The surface this antibody Fv covers on the DUF4160 domain-containing protein of Butyrivibrio proteoclasticus is a helical stretch flanked by loops and a little strand. It mixes acidic side chains with aromatic and aliphatic ones.

Target sequence: MPSFPNLLGFKIFIWSNEGCPLEPAHIHVTDNIPSKNATKFWILSNGKVELASNGSHLSEKDLSRLKRALEDYTDVYVAKWEAYHNVKATFHDKMN

Starting Fv, numbered sequentially along each chain: VH: QVQLVESGGGLVKPGGSLRLSCVSSGFTLNIPVISWVRQAPGGGLEWVANIDGEPGTTYYVDSVKGRFTSSRDNTKNSLFLQLNSLRAEDTGIYYCTRLGFFTANWGQGTLVTVSS VL: DVVLTQSPLSLPVILGQPASISCRSSQSLVNSFGYNLLNWFQQRPGQSPRRLIYKASNRASGVPERFSGSGSGTDFTLEISRVEAEDVGIYYCMQNVQDPWTFGQGTKVEIK

All the interfaces here are generated by a model, and every effect on binding is predicted from them rather than measured. Each step alters the reference, the best design so far, which at first is the starting Fv.

## Step 1: Two light-chain tyrosines

What happens with glycine in place of light-chain Tyr35 and serine in place of light-chain Tyr54? The result is a large predicted loss. In the reference, Tyr35 of CDR-L1 hydrogen-bonds to target Glu82 and lies against Glu82 and Lys88, while framework Tyr54 only grazes target Ser45. The variant cannot be placed reliably. Losing Tyr35 is the likelier cause, though the pair is not separated.

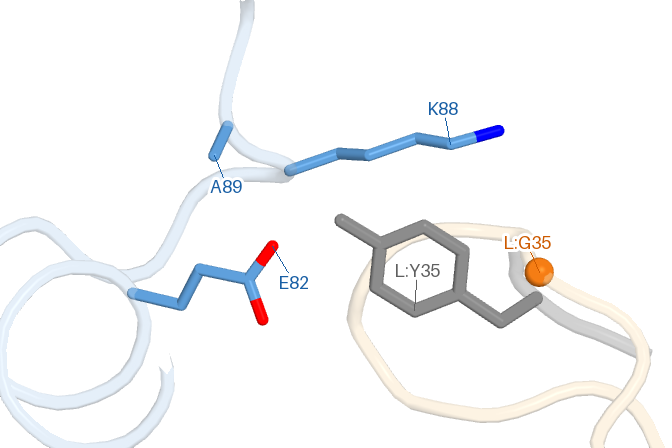
Glycine in place of light-chain Tyr35 on the reference pose, with the old side chain gray, the new residue orange and target Glu82, Lys88 and Ala89 blue. The close-ups each come from a single predicted structure, whose polar contacts are dashed; the text counts only contacts that most of the models share.

## Step 2: A phenylalanine in each chain

How about tryptophan in place of heavy-chain Phe27 and aspartate in place of light-chain Phe33? This pair scores far below the reference, with no dependable pose. Heavy-chain Phe27 rests on target Tyr73, and light-chain Phe33 on target Glu82, Asn86 and Val87. Aspartate may be repelled by Glu82, or the larger tryptophan may fit poorly.

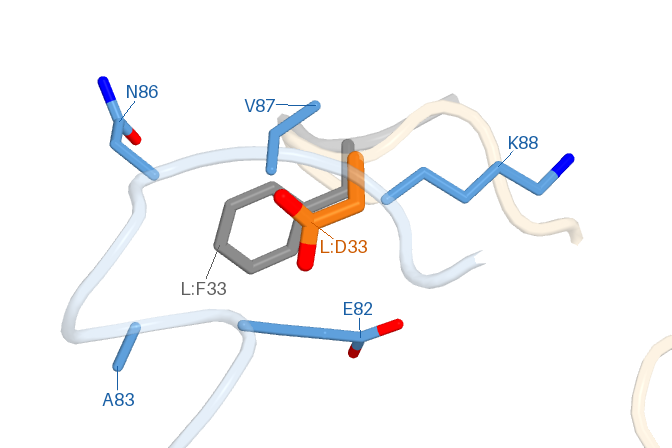
Aspartate in place of light-chain Phe33 on the reference pose, beside target Glu82, Asn86 and Val87.

## Step 3: Hydrophobic residues in CDR-H1

What if the heavy chain takes leucine in place of Thr28 and phenylalanine in place of Pro32? This brings a predicted gain and becomes the reference. Leu28 keeps the backbone hydrogen bond to target Tyr73 and adds packing against it. Where proline only brushes target Val76, Phe32 sits against both Val76 and Tyr73. Fuller cover of this hydrophobic patch plausibly helps, though neither substitution can be credited alone.

Elsewhere, heavy-chain Phe101 reaches target Glu82 and Phe91, and the backbone of heavy-chain Phe102 bonds to target Asp75. Heavy-chain Arg98 loses its bond to the backbone of target Asp72.

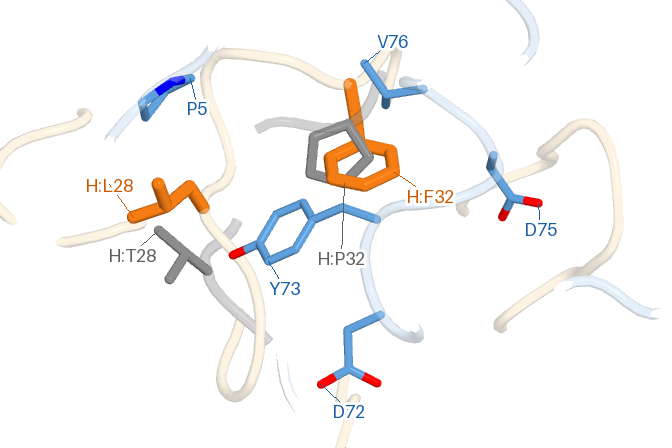
Leucine and phenylalanine in place of heavy-chain Thr28 and Pro32, with target Pro5, Tyr73 and Val76.

## Step 4: Polar residues in CDR-H1

Does the same heavy-chain loop accept aspartate in place of Phe27 and threonine in place of Ile31? The predicted loss is large, and the pose becomes uncertain. In the reference, Phe27 now hardly meets target Tyr73, but Ile31 nestles among target Pro5, Tyr73 and Val76. Polar groups are costly to bury without partners, which may explain the drop.

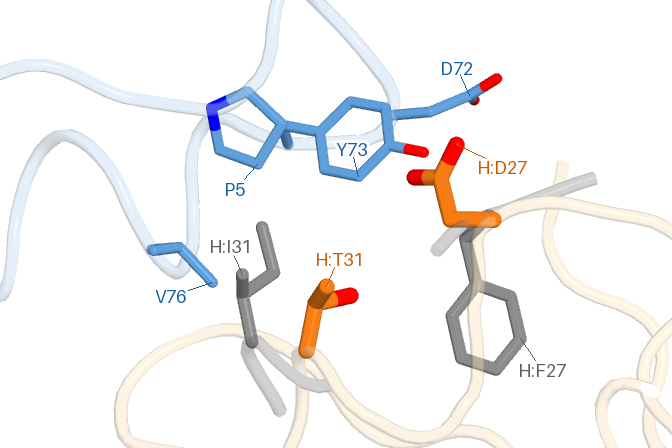
Aspartate and threonine in place of heavy-chain Phe27 and Ile31 on the reference pose, near target Pro5, Tyr73 and Val76.

## Step 5: A hydroxyl in CDR-H3

What does tyrosine in place of heavy-chain Phe101 do? It scores above the reference and is carried forward. The ring keeps its contacts with target Asp75, Val78, Glu82 and Phe91, and a hydrogen bond to Glu82 appears. Since this substitution comes alone, the gain belongs to it, probably because the hydroxyl finds an acceptor at no cost in packing.

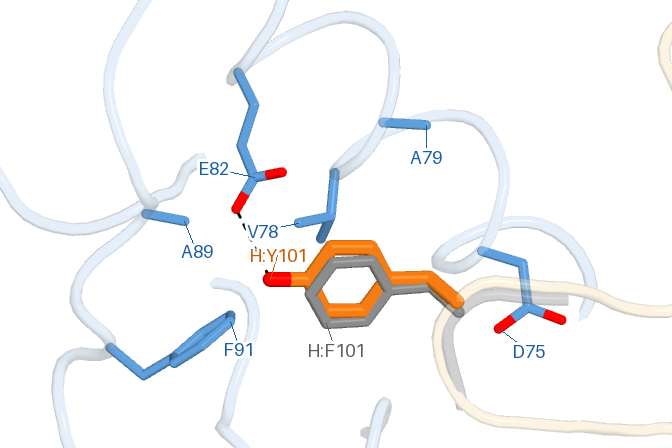
Tyrosine in place of heavy-chain Phe101, among target Asp75, Val78, Glu82 and Phe91.

## Step 6: A charge in CDR-H1

Does glutamate in place of heavy-chain Val33 matter? It produces a large predicted loss. Valine makes no lasting contact with the target and the variant has no trustworthy pose, so the contacts offer no explanation. A charge here might disturb the support for the binding loops.

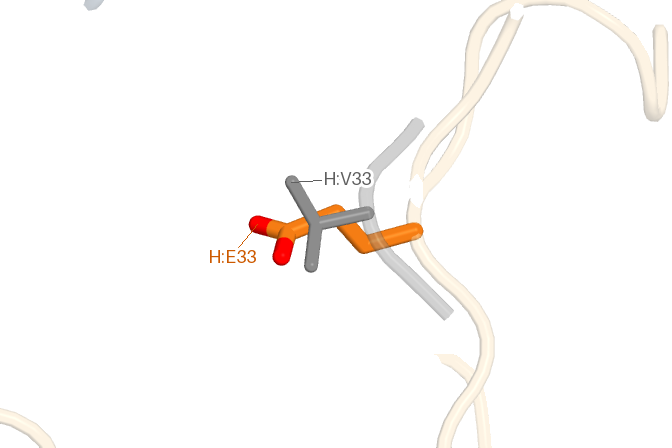
Glutamate in place of heavy-chain Val33, with no target residue near enough to draw.

## Step 7: Four aromatic positions

What follows from lysine in place of heavy-chain Tyr101, proline in place of heavy-chain Phe102, leucine in place of light-chain Tyr35 and glutamate in place of light-chain Tyr54? The design scores far below the reference and cannot be positioned confidently. Both tyrosines that bond to target Glu82 are gone. So is the Phe102 ring, which lodges between the target's Ile43 to Gly47 segment and its Thr74, Asp75, Val78 and Phe91. Proline also lacks the backbone NH to donate a bond to Asp75. Any of these could contribute.

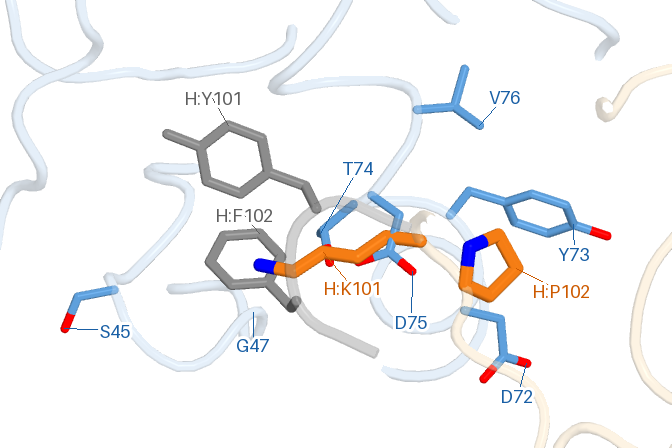
Lysine and proline in place of heavy-chain Tyr101 and Phe102 on the reference pose, near target Ser45, Thr74 and Asp75.

## Step 8: A charge in CDR-L2

How does aspartate in place of light-chain Ala60 fare? It scores below the reference. Neither residue touches the target steadily, but heavy-chain Thr103 loses its backbone hydrogen bond to target Asp75. The effect seems indirect, perhaps through a shift in CDR-H3.

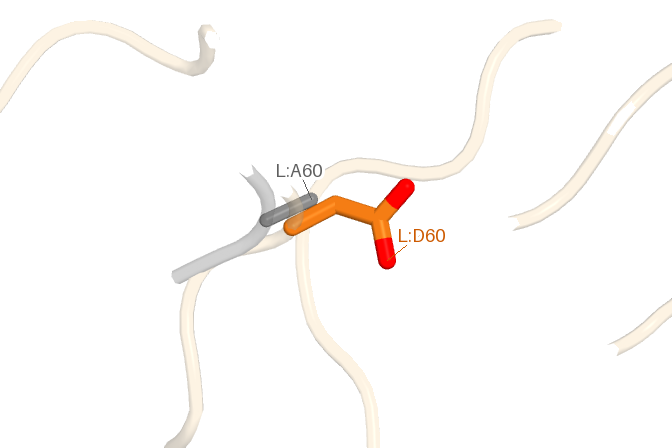
Aspartate in place of light-chain Ala60, with no target residue within drawing range.

## Step 9: A tyrosine in each chain

Can the interface use histidine in place of heavy-chain Tyr101 and isoleucine in place of light-chain Tyr35? A large predicted loss follows, with no settled pose. Both tyrosines lie against target Glu82 and hydrogen-bond to it. Histidine is shorter and isoleucine has no side-chain donor, so that grip is probably lost.

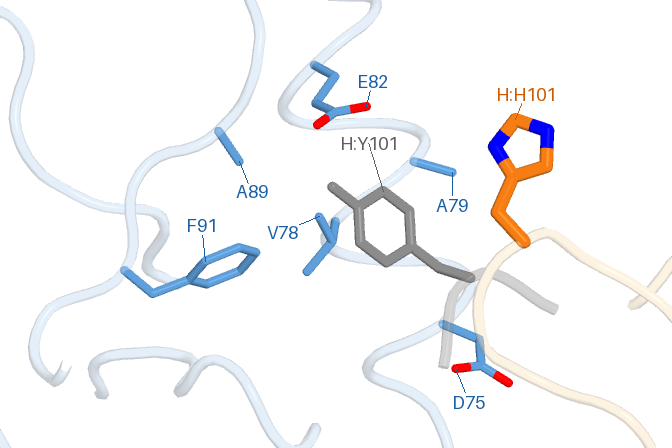
Histidine in place of heavy-chain Tyr101 on the reference pose, beside target Val78, Glu82 and Phe91.

## Step 10: Larger side chains

What comes of tyrosine in place of each of heavy-chain Phe32, Phe102 and Thr103, plus phenylalanine in place of light-chain Gly34? Together they score far below the reference, leaving the pose unresolved. Thr103 holds target Asp75 through both backbone and side chain, Phe102 is already closely surrounded, and Gly34 skims target Lys88. Crowding is a reasonable guess, but its source is not isolated.

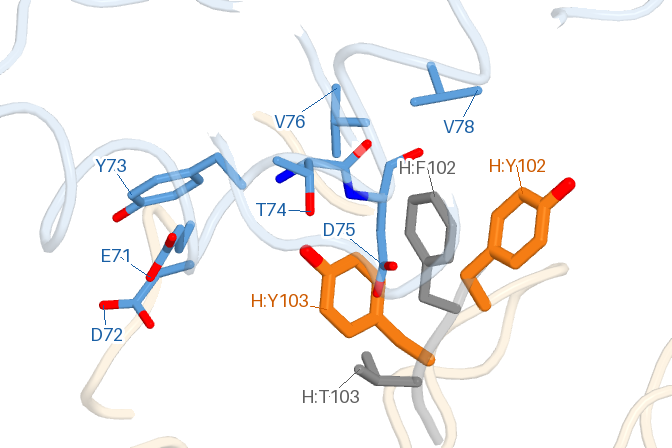
Tyrosines in place of heavy-chain Phe102 and Thr103 on the reference pose, near target Thr74, Asp75 and Val78.

## Step 11: Charges across three loops

What about aspartate in place of both heavy-chain Leu28 and Phe102, valine in place of heavy-chain Ile31 and arginine in place of light-chain Gly34? The predicted loss is large, and no reliable pose emerges. Leu28 and Ile31 cover target Tyr73 in the reference, and both give up hydrophobic surface. Aspartate at position 102 would also put a negative charge beside target Asp75, a likely source of repulsion.

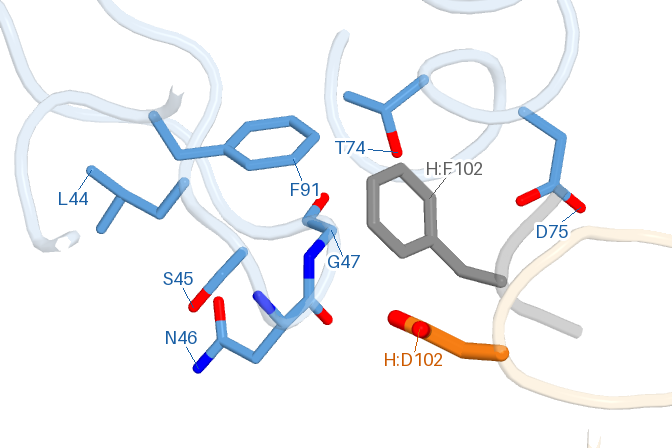
Aspartate in place of heavy-chain Phe102 on the reference pose, among target Ser45, Thr74, Asp75 and Phe91.

## Step 12: Changes in four loops

How does the design respond to isoleucine in place of heavy-chain Leu28, aspartate in place of heavy-chain Glu54, leucine in place of light-chain Phe33 and tyrosine in place of light-chain Asp99? It shows a predicted gain, and all four enter the reference. Ile28 retains the packing and backbone bond with target Tyr73 and also reaches target Pro5. Leu33 covers target Glu82, Asn86 and Val87 as phenylalanine does, while neighbouring light-chain Gly34 gains a backbone hydrogen bond to target Lys88.

The other two positions have no steady target contact before or after. The added contacts may account for the gain, but each substitution's share is unknown.

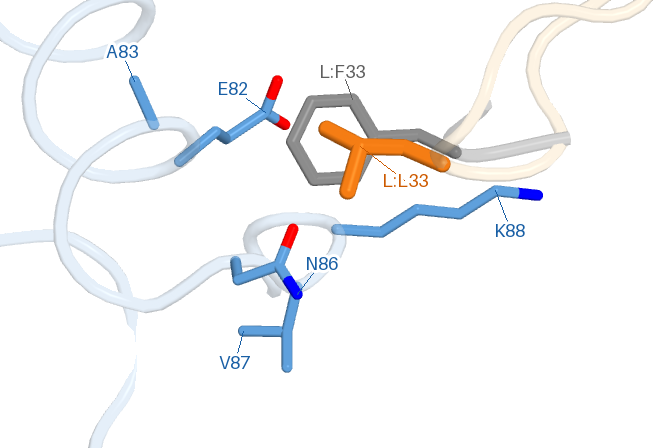
Leucine in place of light-chain Phe33, beside target Glu82, Asn86, Val87 and Lys88.

## Step 13: Threonine in and out

What changes with threonine in place of heavy-chain Ile28 and lysine in place of heavy-chain Thr103? The variant scores about level with the reference, which stays. Thr28 keeps its backbone bond to target Tyr73 and trades packing on Pro5 and Tyr73 for a side-chain hydrogen bond to the latter. Lys103 keeps the backbone bond to target Asp75, but its side chain bonds to the backbone of target Glu71 instead. Each trade may be neutral, or they may cancel.

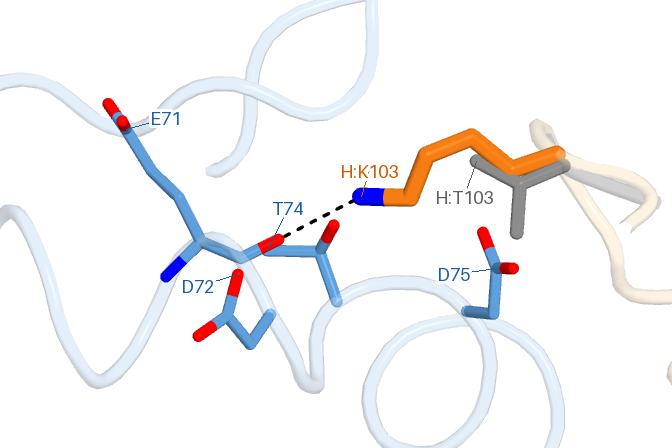
Lysine in place of heavy-chain Thr103, with target Glu71, Asp72, Thr74 and Asp75.

## Step 14: Polar residues and a tryptophan

What results from serine in place of Ile31, asparagine in place of Tyr101 and glutamine in place of Phe102 in the heavy chain, with tryptophan in place of light-chain Tyr35? This scores far below the reference and has no convincing pose. The heavy-chain substitutions remove hydrophobic cover from target Val76, Val78 and Phe91, and tryptophan lacks the hydroxyl that meets target Glu82. Even uncharged polar groups may be poor stand-ins for this packing.

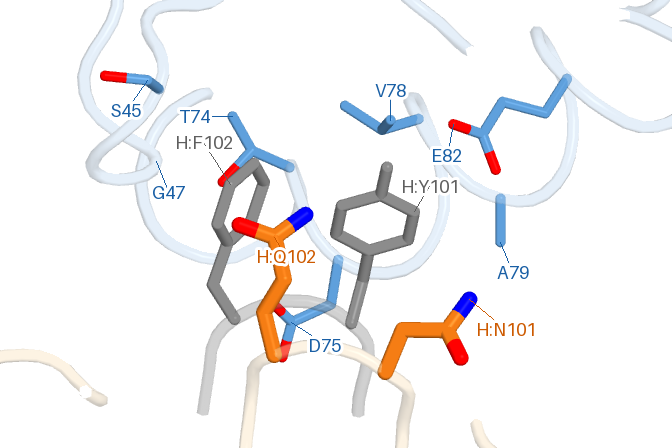
Asparagine and glutamine in place of heavy-chain Tyr101 and Phe102 on the reference pose, near target Asp75, Val78 and Glu82.

## Step 15: Branched residues and a histidine

How does the heavy chain do with valine in place of Ile28, threonine in place of Gly100, histidine in place of Tyr101 and isoleucine in place of Phe102? It takes a large predicted loss, and its placement is uncertain. Gly100 just touches target Asp75 and may leave little room for a side chain. Isoleucine is hydrophobic but may not fill the space of the flat Phe102 ring, and histidine again displaces a tyrosine bonded to target Glu82.

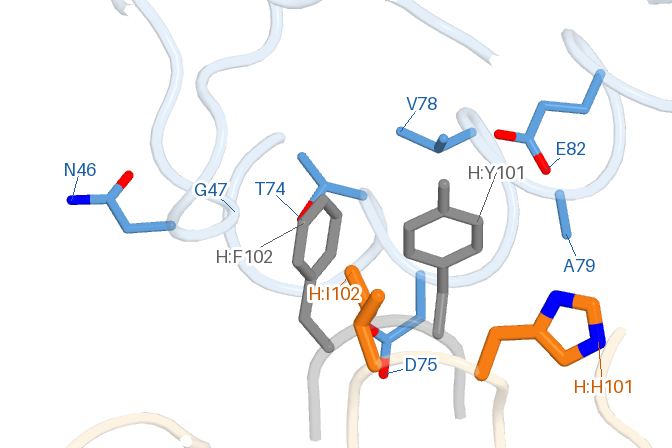
Histidine and isoleucine in place of heavy-chain Tyr101 and Phe102 on the reference pose, beside target Asp75, Val78 and Glu82.

## Step 16: Earlier residues and an arginine

What happens with proline in place of Phe32, phenylalanine in place of Tyr101 and arginine in place of Thr103 in the heavy chain, plus phenylalanine in place of light-chain Leu33? The combination scores below the reference. Pro32 leaves target Tyr73 and barely reaches Val76, while Phe101 keeps only target Asp75. Arg103 exchanges the bonds to Asp75 for one to the backbone of target Glu71.

Heavy-chain Ile28 also stops packing on target Tyr73, and heavy-chain Phe102 and light-chain Gly34 lose their backbone bonds. Light-chain Phe33 adds contact with target Lys88 and heavy-chain Arg98 regains its bond to target Asp72, apparently too little to compensate.

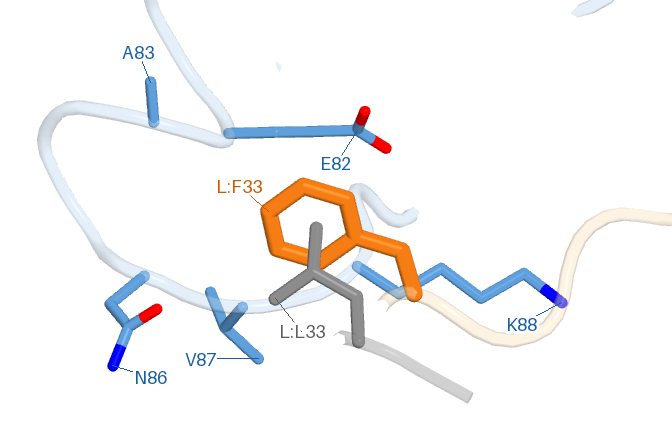
Phenylalanine in place of light-chain Leu33, with target Glu82, Asn86, Val87 and Lys88.

## Step 17: A charge reversal

What is the effect of glutamate in place of heavy-chain Arg98? This single substitution gives a large predicted loss and no dependable pose. Arginine forms a salt bridge from CDR-H3 to target Asp75, so the reversal probably turns attraction into repulsion.

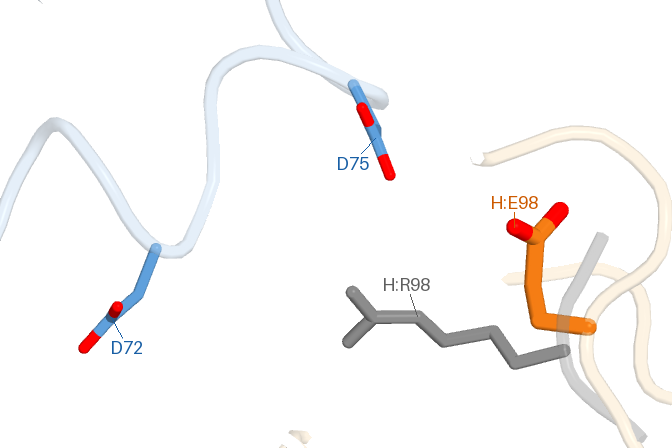
Glutamate in place of heavy-chain Arg98 on the reference pose, near target Asp72 and Asp75.

## Step 18: Mostly similar side chains

How do tyrosine in place of Phe32, asparagine in place of Gly100 and leucine in place of Phe102 in the heavy chain fare alongside isoleucine in place of light-chain Leu33? They score far below the reference, without a clear pose. Phe32, Phe102 and Leu33 all press against the target, where shape may matter as much as chemical class. Losing the Phe102 ring or crowding target Asp75 with asparagine are both plausible causes.

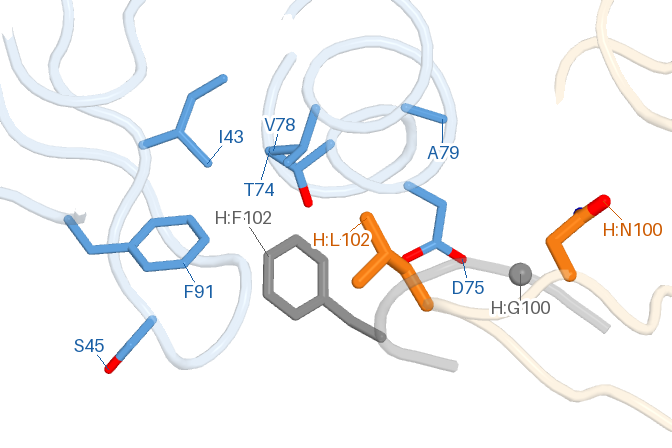
Asparagine and leucine in place of heavy-chain Gly100 and Phe102 on the reference pose, among target Ile43, Asp75, Val78 and Phe91.

## What this target wants

The best design is the reference made in step 12, which scores far above the start and has a confidently modelled interface. It carries heavy-chain Ile28, Phe32, Asp54 and Tyr101, with light-chain Leu33 and Tyr99.

Final sequence: VH: QVQLVESGGGLVKPGGSLRLSCVSSGFILNIFVISWVRQAPGGGLEWVANIDGDPGTTYYVDSVKGRFTSSRDNTKNSLFLQLNSLRAEDTGIYYCTRLGYFTANWGQGTLVTVSS VL: DVVLTQSPLSLPVILGQPASISCRSSQSLVNSLGYNLLNWFQQRPGQSPRRLIYKASNRASGVPERFSGSGSGTDFTLEISRVEAEDVGIYYCMQNVQYPWTFGQGTKVEIK

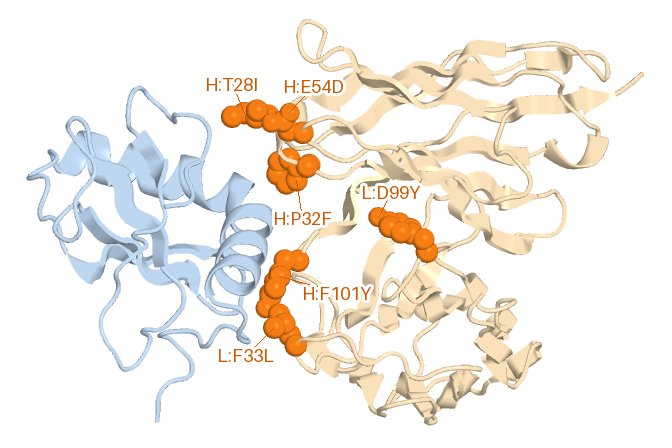
The final complex, with the target pale blue, the binder pale orange and side chains that differ from the start as orange spheres.

The predictions favor hydrophobic cover over target Pro5, Tyr73 and Val76, supplied by heavy-chain Phe27, Ile28, Ile31 and Phe32, although position 28 appears to tolerate threonine. At the centre they favor the rings of heavy-chain Tyr101 and Phe102 against target Val78 and Phe91. Every design lacking Phe102 scores far lower, though it is never changed alone.

The target's acids are best served by matching partners. Target Asp75 takes a salt bridge from heavy-chain Arg98 and hydrogen bonds from heavy-chain Thr103 and the Phe102 backbone. Target Glu82 takes the hydroxyls of heavy-chain Tyr101 and light-chain Tyr35, while light-chain Leu33 and Gly34 meet the target loop from Asn86 to Lys88.

The predictions disfavor acids at heavy-chain positions 33 and 98 and light-chain position 60, as well as combinations that strip away the central rings or add bulk around them.